Side-chain replacements in a nanobody against a colicin D immunity protein domain

The target was a colicin D immunity protein domain-containing protein from Actinomycetota.

Target sequence: MGKQWWSSWVLAVTPYGVLLRLLIDGRISGEEFEVVFLPLYKKDSTQWSPEIFDVLDGLFADVDDFCSDPDLLIKVGGIDELELRRRATLAFERLSALAG

Starting nanobody, numbered sequentially along the chain: QVQLVESGGGLVQPGGSLRLSCAASGFIENYPLMNWYRQVPGQGLEWVTSITLVGATAYADSVKGRFTVSRDNPKSTVSLQMNSLKPEDTGVYYCMAIRLDEYPKQHWGQGTQVTVSS

All structures and effects on binding described here were predicted by computation, not measured in the laboratory.

The L33N mutant, altered in CDR1, was expected to be a weaker binder than the starting design. The nanobody's Leu33 had rested against the target's Pro15, whereas with asparagine no reliable binding arrangement emerged. A polar amide probably made a poor partner for the nonpolar proline ring. The starting design remained the template for further replacements.

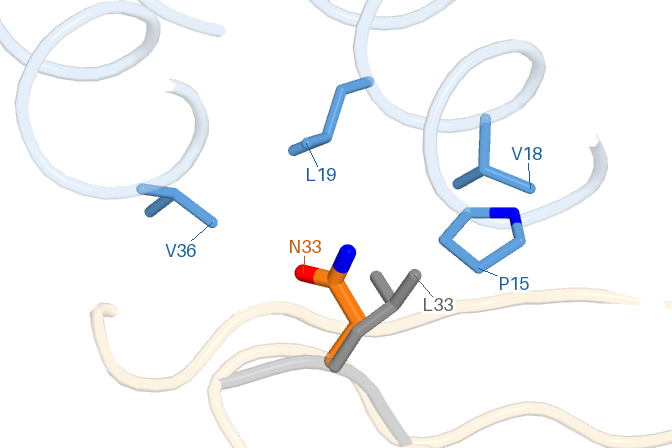
L33N laid onto the earlier design's pose near target Pro15, Val18, Leu19 and Val36, with the old side chain gray, the new one orange and target residues blue. Here and below, any dashes link polar atoms that lie close in one sampled model; the text follows the consensus of the predictions, so the two can differ.

In CDR3, K105I was computed to be strongly favorable. Lys105 had made no lasting contact, but isoleucine lay against the target's Asp44, and the nanobody's Tyr103 took over from Pro104 in touching target Lys43. The gain may have come both from new packing and from removing a positive charge near that lysine. This mutant became the template.

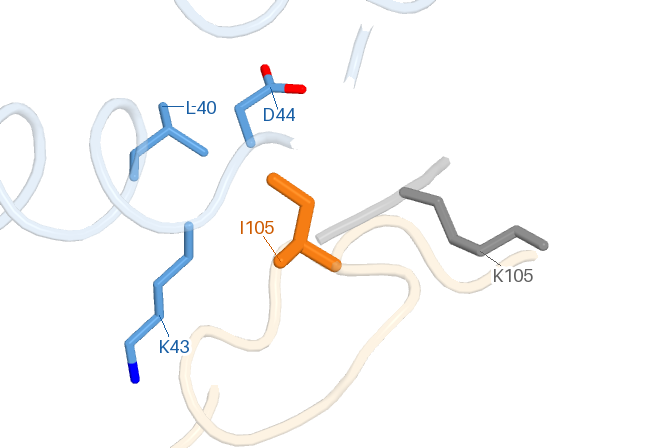
K105I with target Leu40, Lys43 and Asp44.

Adding V54F in CDR2 was expected to give a stronger binder. Valine had only grazed the target's Glu32, while phenylalanine reached Glu32, Val35 and Val36. Covering this largely nonpolar helical surface with a ring apparently outweighed the loss of a contact between the nanobody's Ala56 and target Arg27. The template now carried K105I and V54F.

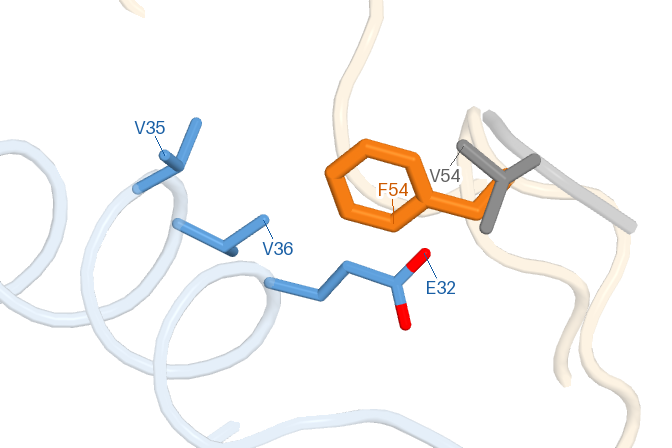
V54F with target Glu32, Val35 and Val36.

The CDR3 replacement Y103R was computed to be neutral. In this template tyrosine only brushed the target's Lys43, and arginine touched Lys43 and Ser45 just as lightly, suggesting that neither contributed much. A new contact between the nanobody's Ala60 and target Trp6 brought no evident benefit, and Tyr103 was kept.

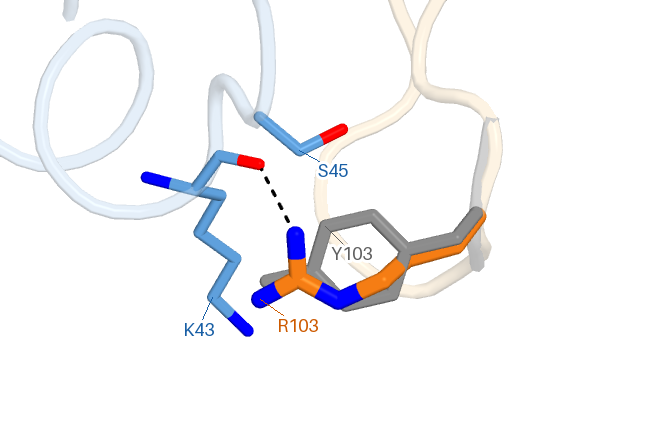
Y103R with target Lys43 and Ser45.

The L33A mutant was expected to be a much weaker binder. Where leucine had met the target's Pro15, alanine offered only a methyl group, and the complex could no longer be modelled with confidence. Together with L33N, this suggested that the position needed bulk as well as nonpolar character. Leu33 stayed.

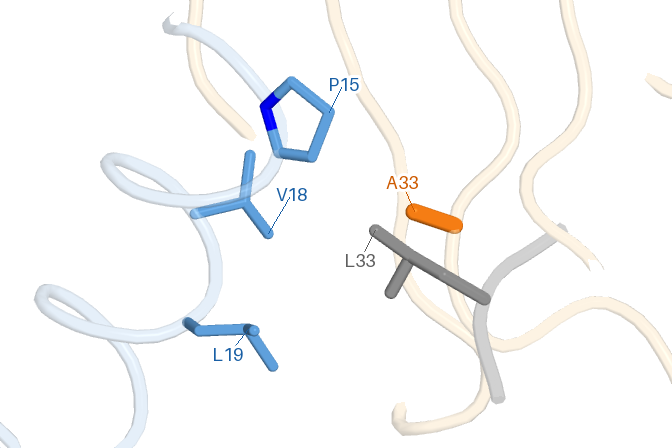
L33A with target Pro15, Val18 and Leu19.

Q106E, in CDR3, was computed to be unfavorable and was not retained. Glutamine had lightly touched the target's Leu11, Ala12 and Pro15, but glutamate held no consistent contact. The nanobody's Phe54 also lost target Val36, and its Ile98 lost target Pro15. Although similar in shape to glutamine, glutamate is charged and cannot donate a side-chain hydrogen bond, which may have suited this nonpolar patch poorly.

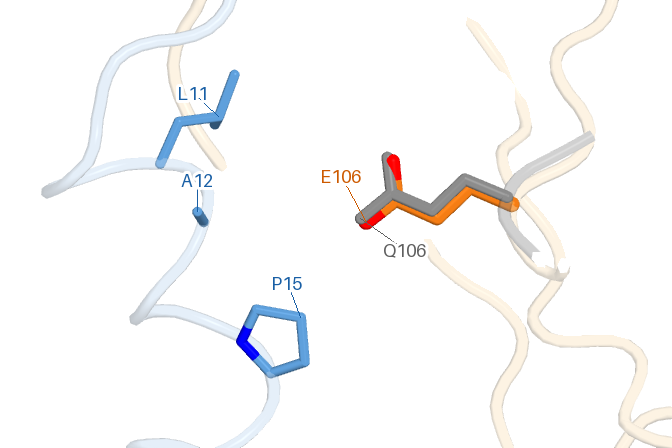
Q106E with target Leu11, Ala12 and Pro15.

For S50R in CDR2, the computed effect was strongly unfavorable. The small serine had just reached the target's Val18, and with arginine no dependable pose was found. There was probably too little room for a long, charged side chain against this hydrophobic helix. The template was unchanged.

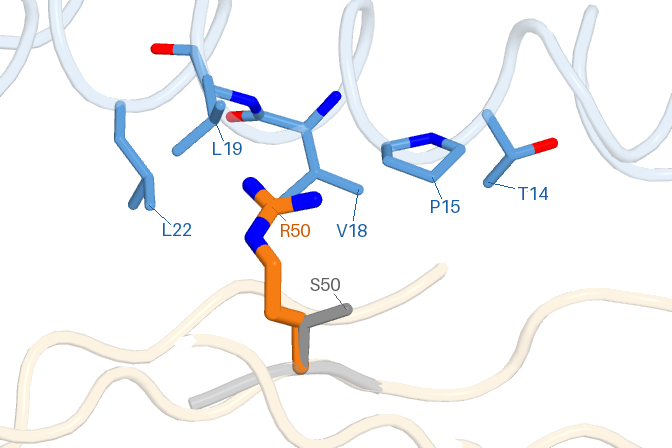
S50R laid onto the earlier design's pose near target Thr14, Pro15, Val18, Leu19 and Leu22.

The A58L mutant, also altered in CDR2, was expected to be a stronger binder. Alanine had touched only the target's Leu22, while leucine kept that contact and extended to Val18 and Arg21. These residues lie on one face of a helix, where leucine could plausibly bury nonpolar surface, including the hydrocarbon stem of the arginine. A58L joined K105I and V54F in the template.

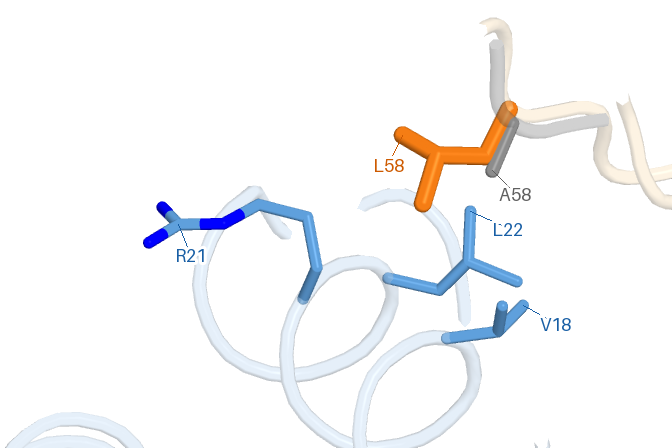
A58L with target Val18, Arg21 and Leu22.

A much weaker binder was expected from S50L. Serine sat against the target's Val18 in the template, and leucine left the binding arrangement uncertain. Since a nonpolar side chain had fared as poorly as a charged one, size seemed the likelier constraint. Ser50 was kept.

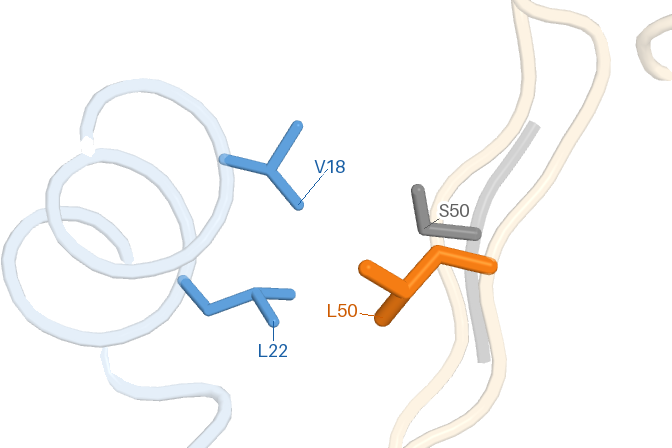
S50L with target Val18 and Leu22.

The L33F replacement was computed to be unfavorable. Phenylalanine preserved leucine's contact with target Pro15 and added Val18 and Leu19, while the nanobody's Ile98 and Ile105 both gained target Leu40. However, the nanobody's Pro32, Ser50 and Leu100 lost their respective target partners, Val36, Val18 and Leu40. The larger ring seemed to win contacts at the expense of the surrounding fit, and leucine remained in the template.

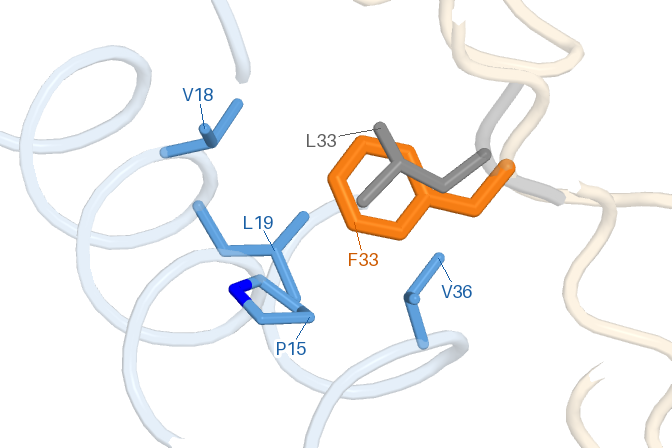
L33F with target Pro15, Val18, Leu19 and Val36.

With A56L in CDR2, the nanobody was expected to be a far weaker binder. Alanine had lain against the target's Leu22, but leucine met Arg27 instead, and the nanobody's Leu58 lost Leu22 as well. A new contact between its Ile105 and target Leu40 did not compensate. The extra bulk probably pushed CDR2 off Leu22, so Ala56 was retained.

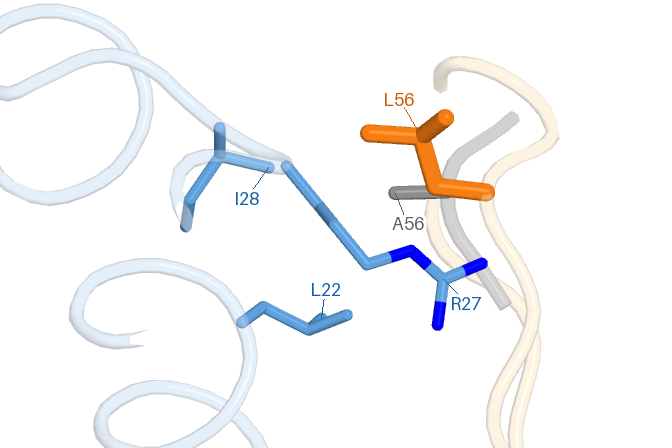
A56L with target Leu22, Arg27 and Ile28.

L100I, in CDR3, was computed to make little difference. Like leucine, isoleucine touched the target's Pro39 and formed a backbone hydrogen bond to Lys43. It gave up target Leu40, but the nanobody's Ile98 picked up that contact, which may have balanced the loss. The template kept Leu100.

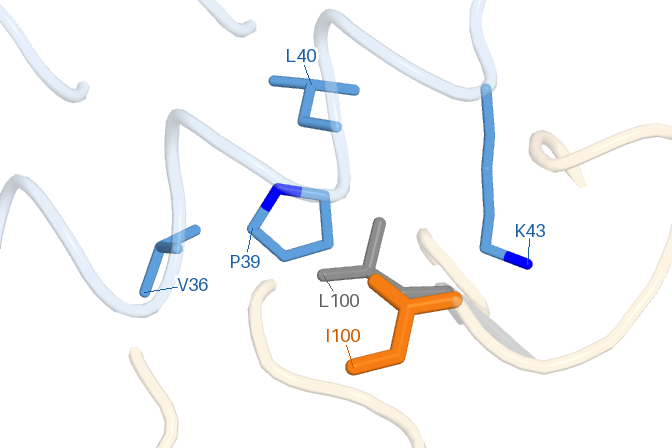
L100I with target Val36, Pro39, Leu40 and Lys43.

When Y103R was made in the template that now included Leu58, the computed effect was again neutral. Tyrosine here lay against the target's Lys43, whereas arginine merely skimmed it. That contact appeared to matter little, and the replacement was not adopted.

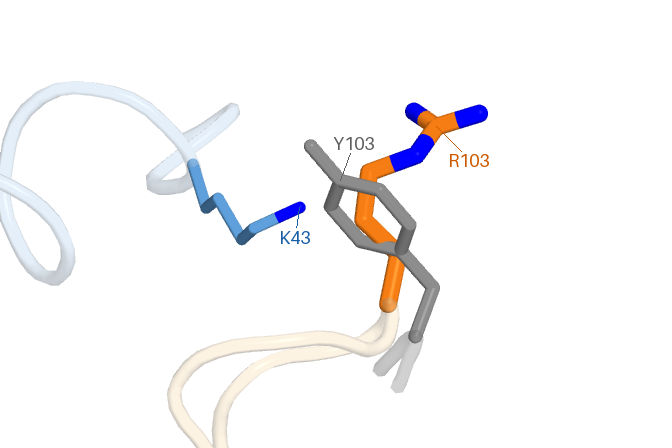
Y103R with target Lys43.

The I105D mutant was expected to be a weaker binder. Isoleucine had rested on the target's Lys43 and Asp44, but aspartate held neither, and target Leu40 passed from the nanobody's Leu100 to its Ile98. Any attraction to Lys43 may have been offset by repulsion from Asp44. As both lysine and aspartate had done worse than isoleucine, nonpolar packing seemed more useful here than either charge. Ile105 stayed.

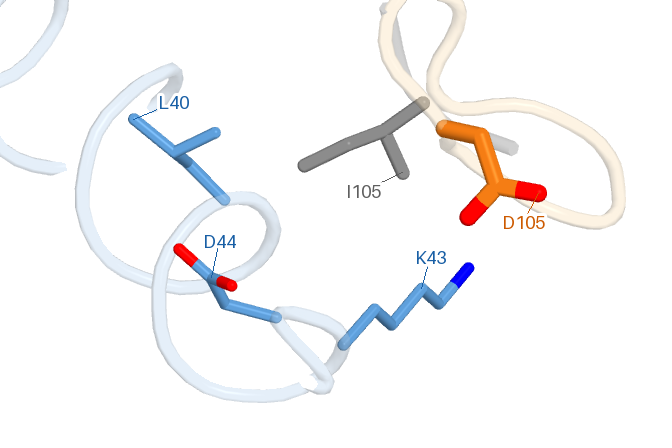
I105D with target Leu40, Lys43 and Asp44.

Y103A left the computed binding essentially unchanged. Removing the ring abolished its contact with the target's Lys43, and alanine found no other partner. As with arginine, the result suggested that this side chain bore little of the interaction despite lying at the interface. The template was left as it was.

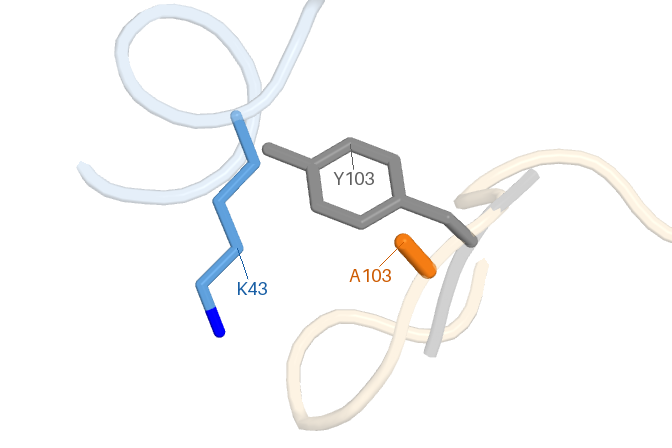
Y103A with target Lys43.

Replacing Leu58 with threonine, L58T, was computed to be unfavorable. Of leucine's target partners, Val18, Arg21 and Leu22, threonine retained only Leu22. The nanobody's Leu33 gained target Val18, but its Ala56 lost target Leu22 and its Ile105 lost target Lys43. Like the original alanine, threonine was probably too short to span this helix face, and it was not carried forward.

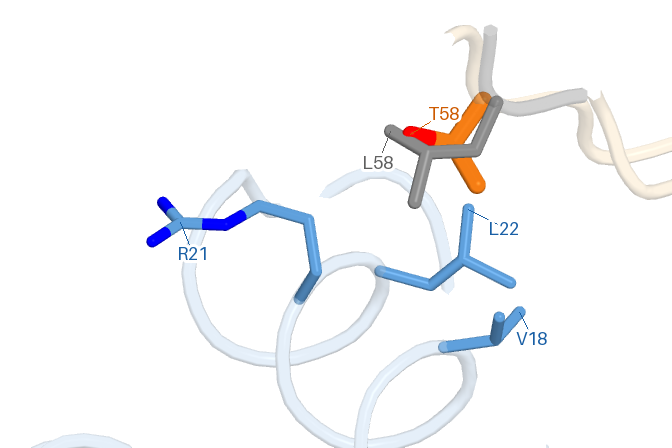
L58T with target Val18, Arg21 and Leu22.

The L58Y mutant was expected to be a much weaker binder. Tyrosine kept leucine's contacts with target Val18 and Arg21 but missed Leu22. Elsewhere, the nanobody's Leu33 gained target Leu19 and its Leu100 lost target Leu40. The long, rigid phenol apparently could not settle where a branched aliphatic side chain had fitted, and Leu58 was retained.

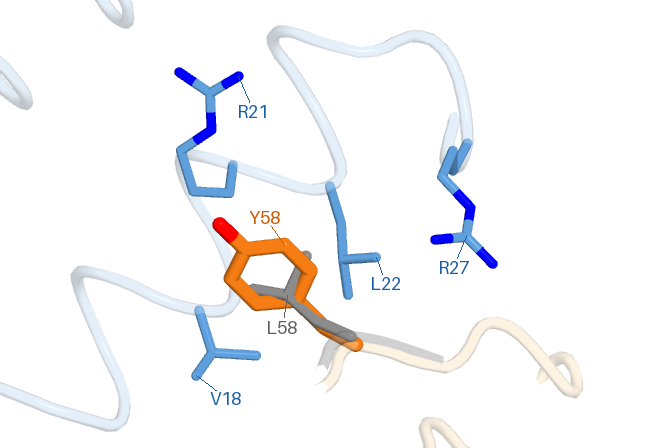
L58Y with target Val18, Arg21, Leu22 and Arg27.

The best design overall combined V54F, A58L and K105I. It had a confidently modelled interface and was expected to be a much stronger binder than the starting nanobody.

Final sequence: QVQLVESGGGLVQPGGSLRLSCAASGFIENYPLMNWYRQVPGQGLEWVTSITLFGATLYADSVKGRFTVSRDNPKSTVSLQMNSLKPEDTGVYYCMAIRLDEYPIQHWGQGTQVTVSS

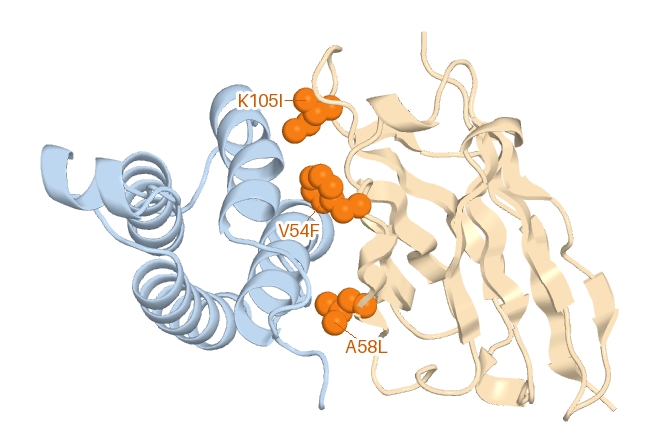
The whole final complex, with the target pale blue, the nanobody pale orange and the side chains that differ from the start shown as orange spheres.

Taken together, the predictions favored nonpolar side chains sized to each part of the target. On the nanobody, they preferred leucine at position 33 against target Pro15, leucine at 58 across target Val18, Arg21 and Leu22, phenylalanine at 54 over target Glu32 and Val36, and isoleucine at 105 beside target Lys43 and Asp44. Small residues suited nanobody positions 50 and 56, facing target Val18 and Leu22. Either leucine or isoleucine served at nanobody position 100, next to target Pro39, and position 103 tolerated every residue tried. The framework residues Tyr37, Leu45, Glu46, Trp47 and Trp108 covered the target's Trp5, Trp6, Leu11, Thr14 and Val18 in the final model, although none was varied.

The predictions argued against enlarging nanobody positions 50 and 56, placing short, polar or aromatic side chains at 33 or 58, and putting either charge at 105 or a negative charge at 106. Added bulk was favored where it reached more target surface while largely preserving the surrounding contacts, especially those with target Leu22.